Scientist: The target is a DUF2524 family protein from Bacillaceae: MVTNNELEHFLNKVQSVVDQGLDELLETKMIRENDPSDYSYIQFQLHELVEESDQLMKKFPDQHEQLSDVQQKIKEIQEVMVKGIF

The starting minibinder is: RRRRRRRRIYRSIIRIMFTLLRLLIDIIMSRIKNNNGSSSASTAKALVDIVALGDALDELEEKDRKGEFEDEEDLEEVMELLSFIYFRLRRSA

Modelled complex:
Amino acid sequence: MVTNNELEHFLNKVQSVVDQGLDELLETKMIRENDPSDYSYIQFQLHELVEESDQLMKKFPDQHEQLSDVQQKIKEIQEVMVKGIF
Amino acid sequence: RRRRRRRRIYRSIIRIMFTLLRLLIDIIMSRIKNNNGSSSASTAKALVDIVALGDALDELEEKDRKGEFEDEEDLEEVMELLSFIYFRLRRSA
Repeated sequence: MVTNNELEHFLNKVQSVVDQGLDELLETKMIRENDPSDYSYIQFQLHELVEESDQLMKKFPDQHEQLSDVQQKIKEIQEVMVKGIF
Repeated sequence: RRRRRRRRIYRSIIRIMFTLLRLLIDIIMSRIKNNNGSSSASTAKALVDIVALGDALDELEEKDRKGEFEDEEDLEEVMELLSFIYFRLRRSA
């Protein structure tokens, strides 16, 4: 339980960033204001999550598979955002 | 004409939503599986519901890969479906 506390906190952060990204996309789906700065903030948060997942993989090697899977998906999101929006 | 640019923007938004929703599903499934040690009927129903939403997302991704979303109207319909999937996933927790 104690060792899962940091992993659970990280997963909560990932879910929060994902929720925020989806909320922003749904709110600005028509690109009414054409404000790409909201996506820049999401990109920054995704970058921080990748760095945190690297640190957590070193600290919790037994959770490497789950953390690596999450990290890979975060990197895929970053790639799609760069190719699709920027 | 602005239609081509708007379709490109919609297509980009939809693809970002695919990847975000896929990650959201994975996180929710992981949390449900962590609670699966007691294997209750409510846990089984939650898994079935999430799997069904994932299947719907898979179907939309396959149609997108096949190029079945051509018109701006098609892309708007996909965005409504993805919004519905997100709303259902958000309430599944």

No binder here has been made or tested; structures and binding effects alike are predictions.

How would L23Y+I27L change the predicted interaction with the target?

Colleague: It would weaken it. The binder's Tyr23 gains a hydrogen bond to target Glu76 but leaves Val14 and Val18, which leucine touched, while Leu27 loses target Gln15. The new bond may not repay the lost packing. The starting design remains the template.

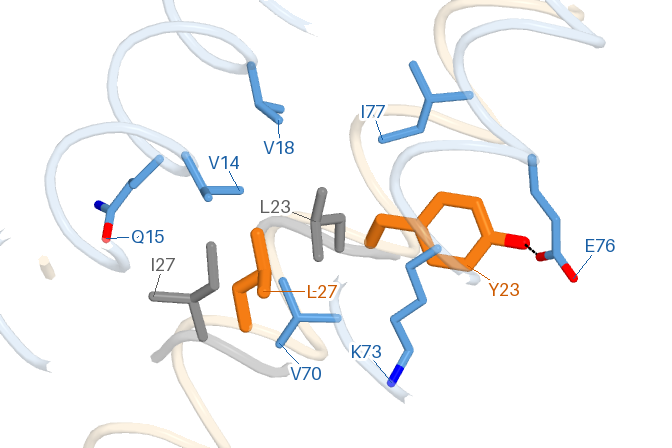
L23Y+I27L near target Val14, Val18 and Glu76, with old side chains gray, new ones orange and target residues blue. Each close-up shows one of several predicted models, with close polar atoms joined by dashes; the discussion ignores those that don't recur across predictions.

Scientist: Judge Y10F+L20E+I27V: does predicted binding drop?

Colleague: Yes, sharply, and the mutant has no reliable placement on the target. The binder's Leu20 lay against target Val18, Gly21, Leu22 and Ile77, a nonpolar patch that probably resists burying glutamate's charge. The other substitutions could contribute too.

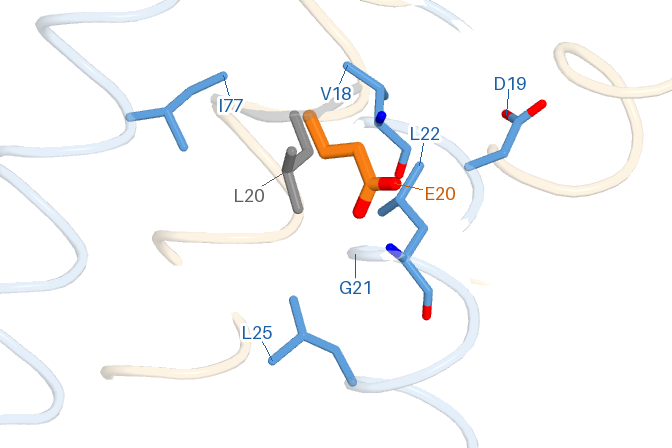
L20E, overlaid on the template's pose, near target Val18, Gly21, Leu22 and Ile77.

Scientist: Is I13P a predicted downgrade from the template?

Colleague: No, an upgrade, and it becomes the template. The binder's Ile13 rested on target Leu25 and Ile31, whereas proline only grazes Leu25 and Tyr39. Those contacts don't explain the gain, though proline may suit this spot near the start of the first helix.

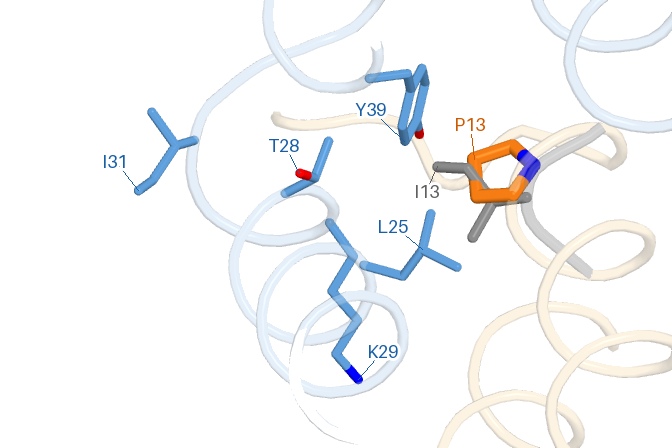
I13P near target Leu25, Ile31 and Tyr39.

Scientist: Does I16L+D26L improve predicted affinity?

Colleague: Yes, and both carry forward. The binder's Leu16 keeps isoleucine's contacts with target Leu25, Val80 and Met81 and adds Tyr39. Leu26 trades aspartate's salt bridge with target Lys73 for packing against Asp69 and Val70. Broader nonpolar coverage may be responsible, but neither substitution can be credited alone.

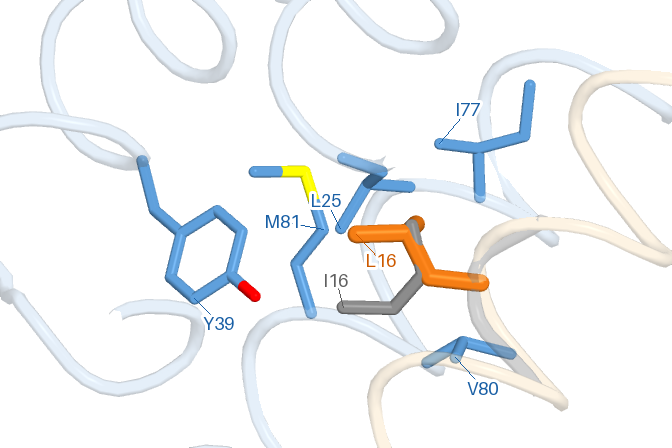
I16L near target Leu25, Tyr39, Val80 and Met81.

Scientist: Is I9R+L20M expected to bind worse than the template?

Colleague: No, they're comparable, so the template stays. The binder's Arg9, in a loop, merely brushes target Gly84. Met20 loses target Val18 but still covers Gly21, Leu22 and Ile77, suggesting another flexible hydrophobic side chain can serve here.

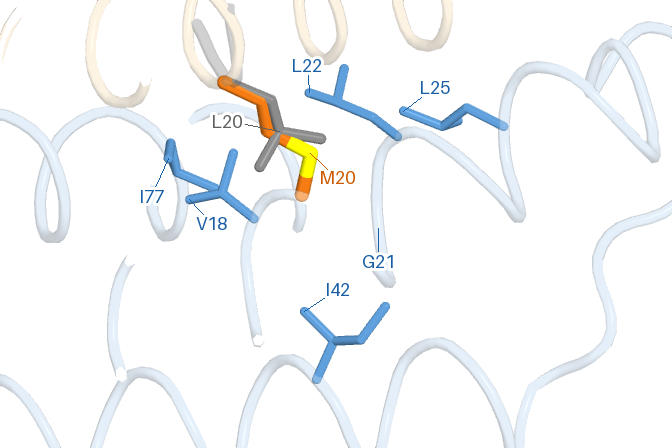
L20M near target Val18, Gly21, Leu22 and Ile77.

Scientist: How would I14M+R31K+N34D change the modelled interaction?

Colleague: It likely wouldn't. The binder's Lys31 preserves arginine's hydrogen bonds to target Asn12 and Gln15. Met14 loses target Met30, and Asp34 loses the hydrogen bond to Gln66, so those contacts look dispensable here. None is kept.

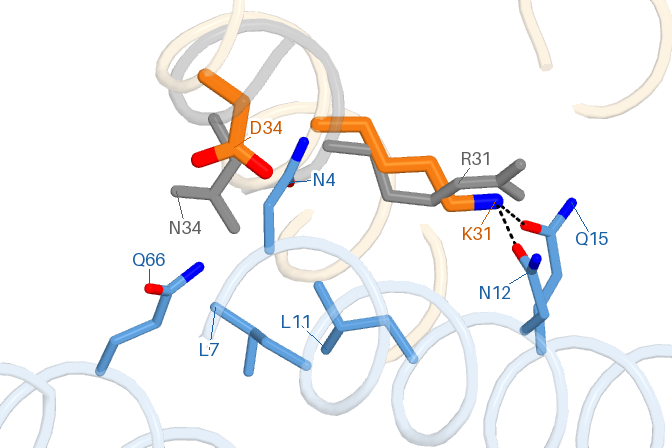
R31K+N34D near target Asn12, Gln15 and Gln66.

Scientist: With T19A+S30I+D49E, does predicted binding drop?

Colleague: No, it climbs, and this mutant becomes the template. The binder's Ile30 gives up serine's hydrogen bond to target Gln66 but still touches it and reaches Leu11. Ala19 retains target Ile77, and Glu49 has no steady contact. Added hydrophobic packing at position 30 is a plausible cause, though it isn't isolated.

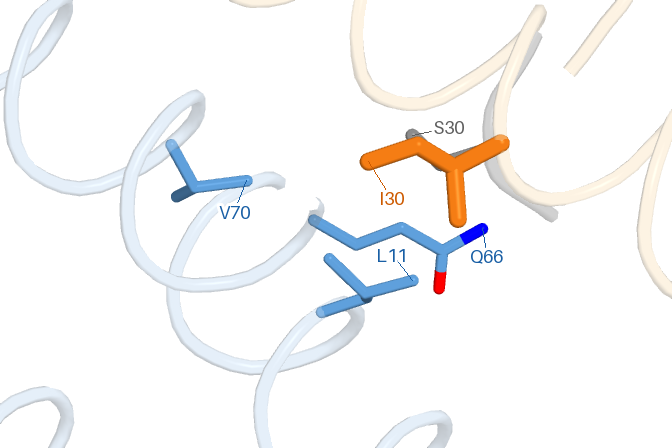
S30I near target Leu11, Gln66 and Val70.

Scientist: Should N35E be considered a predicted downgrade?

Colleague: No, a lateral move, and it isn't adopted. Neither side chain steadily reaches the target from this binder loop. Elsewhere, the binder's Phe87 slips off target Leu26 without evident cost.

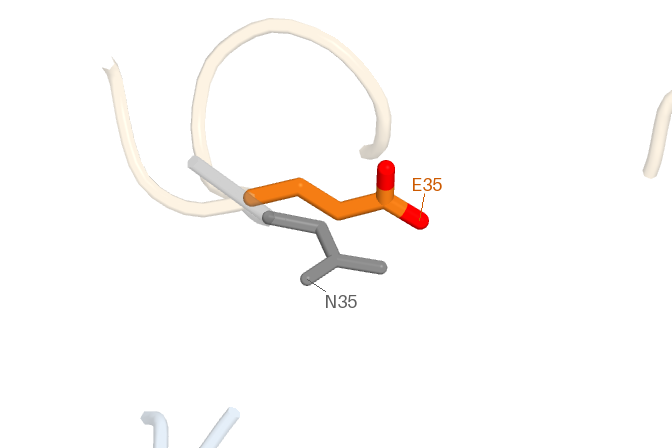
N35E, with no target residue close enough to draw.

Scientist: Could you tell me whether L20M+R22A+E76R improves computed affinity?

Colleague: No, it's steady, as is the template. The binder's Met20 again loses only target Val18. Ala22 just skims target Lys73, where arginine packed, so that long side chain seems optional. Binder position 76 stays clear of the target.

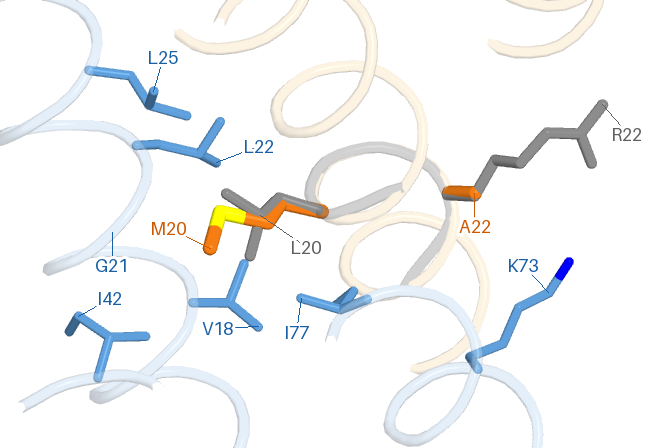
L20M+R22A near target Val18, Leu22, Lys73 and Ile77.

Scientist: Is L23Y alone predicted to bind worse than the template?

Colleague: Yes, far worse. The binder's Tyr23 keeps leucine's target partners, Val14, Val18, Val70, Lys73 and Ile77, and adds Ile74. However, the binder's Ile30 loses target Leu11, and Phe87 loses Leu26. A bulky ring with a polar tip probably fits this site poorly, consistent with its sitting off Val14 and Val18 in the earlier mutant.

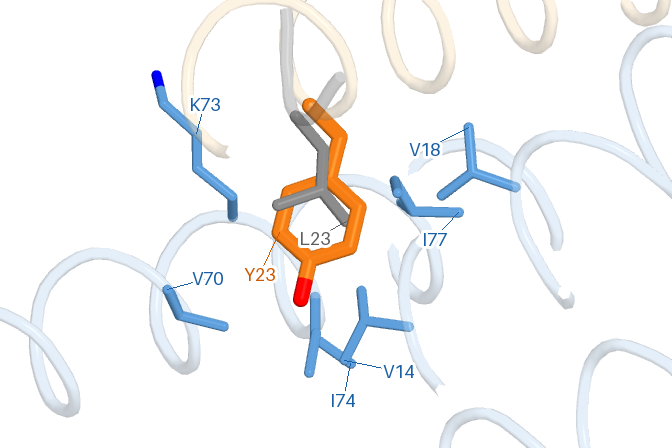
L23Y near target Val14, Val18, Val70, Ile74 and Ile77.

Scientist: What would M17A+E76R do to the predicted interaction?

Colleague: Very little, and neither is kept. The binder's Met17 spanned target Leu22, Leu25, Leu26 and Met30, while alanine only brushes Leu22 and Leu25. Arg76 remains away from the target. The contacts don't explain why losing so much packing is tolerated.

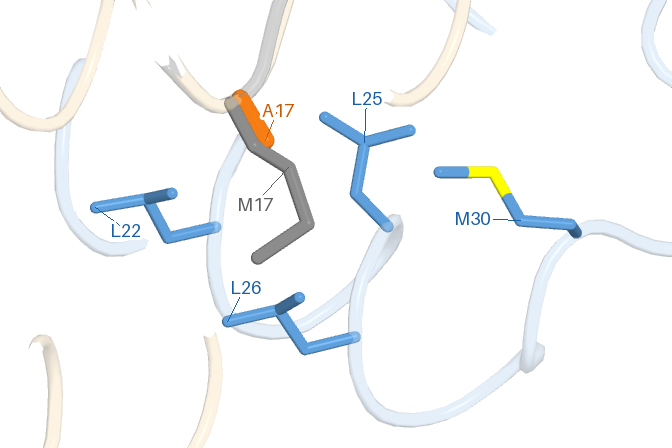
M17A near target Leu22, Leu25, Leu26 and Met30.

Scientist: Judge S12F+L20M+L21I: does modelled binding fall?

Colleague: No, it holds steady, and the template stands. The binder's Phe12 exchanges serine's hydrogen bond to the target's Gly84 backbone for new packing on Tyr39, Val80 and Met81. Met20 loses target Val18, and Ile21 retains Leu22. Gains and losses may cancel.

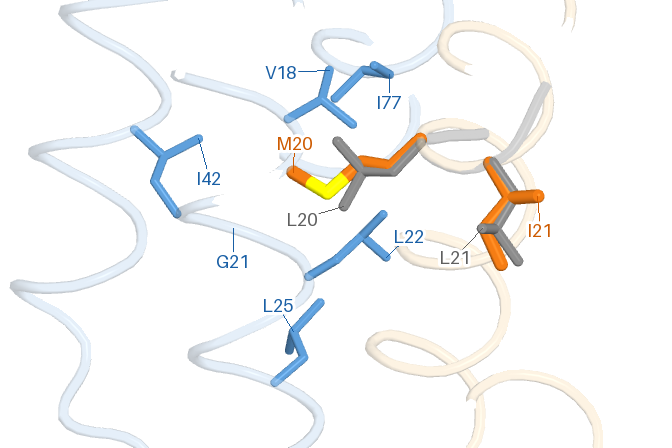
L20M+L21I near target Val18, Gly21, Leu22 and Ile77.

Scientist: Would R7L be a downgrade in the predictions?

Colleague: No, essentially a sideways step, so it isn't retained. Neither arginine nor leucine holds a target contact from this binder loop, which probably explains the indifference to charge.

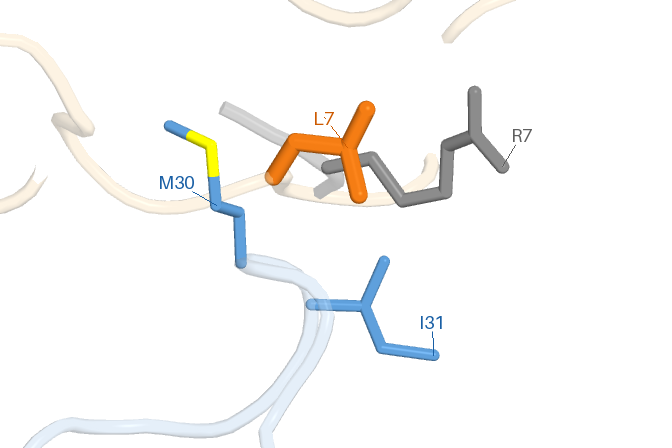
R7L near target Met30 and Ile31.

Scientist: Does Y10F+A19I+L20K raise predicted affinity?

Colleague: No, it drops steeply, and the binder shifts. Its Lys20 forms a salt bridge with target Asp23 but abandons Gly21, Leu22 and Ile77, and its Leu16 loses target Leu25 and Met81. Phe10 loses target Glu33, while Ile19 spreads onto Lys73 and Glu76. As with glutamate, charge at position 20 is the likely problem, although both mutants also carry Y10F.

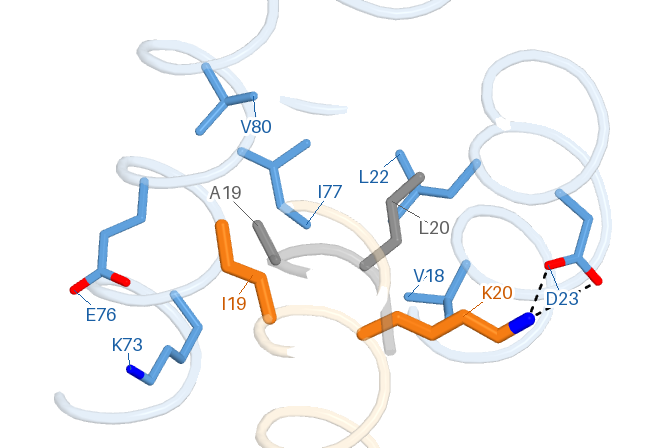
L20K+A19I near target Val18, Leu22, Asp23 and Ile77.

Scientist: Is L21Y+R31F+N34S modelled as worse than the template?

Colleague: Yes, worse. The binder's Phe31 cannot make arginine's salt bridge to target Glu8 or its hydrogen bonds to Asn12 and Gln15. Tyr21 still touches target Leu22, Ser34 loses Gln66, and the binder's Arg90 loses its salt bridge with target Asp23. Since the Gln66 bond was expendable earlier, position 31 is a leading suspect.

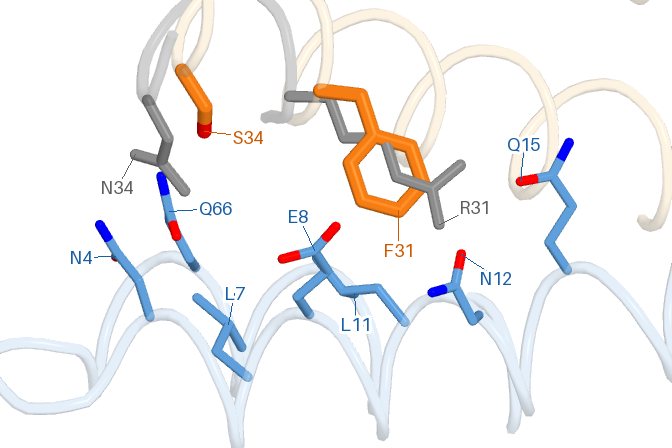
R31F+N34S near target Glu8, Asn12, Gln15 and Gln66.

Scientist: How would E76R by itself change predicted binding?

Colleague: It likely wouldn't, and the template stays. This position in the binder's third helix has no steady target contact with either charge.

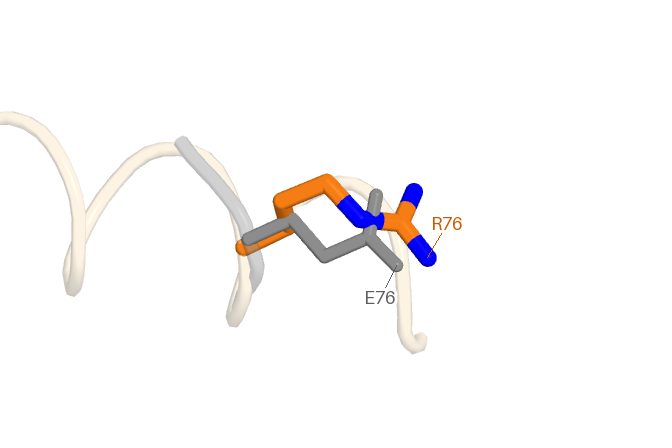
E76R, with no target residue near enough to show.

Scientist: And L16I+L20M+Y86Q: does predicted binding drop?

Colleague: No, it stays level, and the mutant isn't adopted. The binder's Ile16 and Met20 keep the leucines' target partners. Gln86 gives up tyrosine's packing on target Leu22 and Leu26 and hydrogen bonds to Asp19 instead of Asp23. Fresh contacts, such as binder Leu24 with target Val18, may compensate.

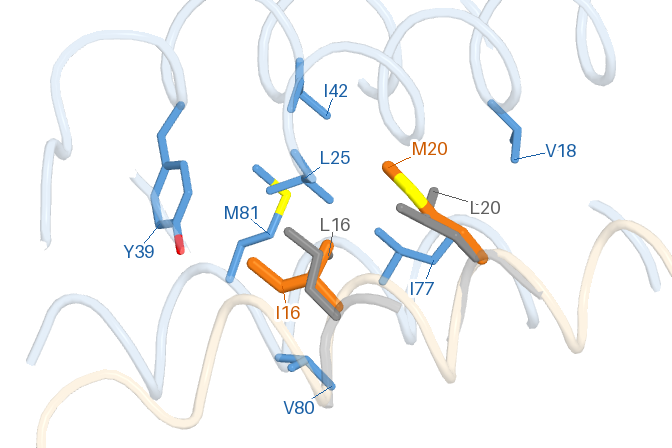
L20M+L16I near target Val18, Leu25, Tyr39, Ile77 and Met81.

Scientist: Which design is best overall?

Colleague: The template carrying I13P+I16L+T19A+D26L+S30I+D49E, predicted to bind far better than the start: RRRRRRRRIYRSPIRLMFALLRLLILIIMIRIKNNNGSSSASTAKALVEIVALGDALDELEEKDRKGEFEDEEDLEEVMELLSFIYFRLRRSA

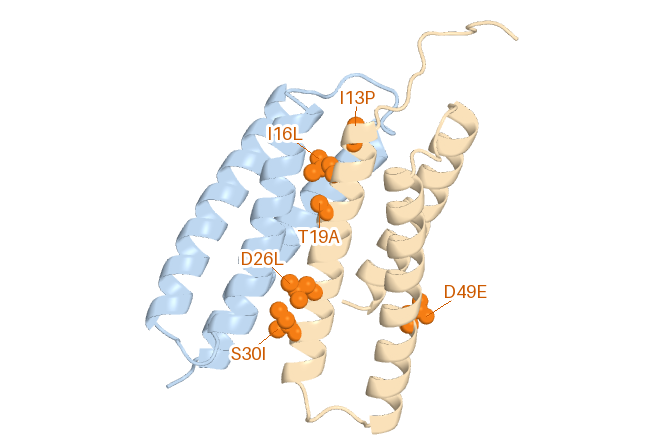
The final complex, with the target pale blue, the binder pale orange and side chains differing from the start as orange spheres.

Scientist: What does this target want from a binder?

Colleague: The predictions favor a helix with a long aliphatic face. Binder position 20 suits leucine or methionine against target Gly21, Leu22 and Ile77. Position 23 favors leucine among target Val14, Val18 and Val70, and position 16 takes leucine or isoleucine against Leu25, Val80 and Met81. Binder Leu26 and Ile30 extend that face toward target Val70 and Leu11, though each arrived with other substitutions, and Pro13 helps near the helix's start.

Binder position 31 appears to want arginine or lysine, hydrogen bonding to target Asn12 and Gln15. Binder positions 7, 35 and 76 look permissive. The predictions argue against tyrosine at 23 and, less directly, against charge at 20 or phenylalanine at 31.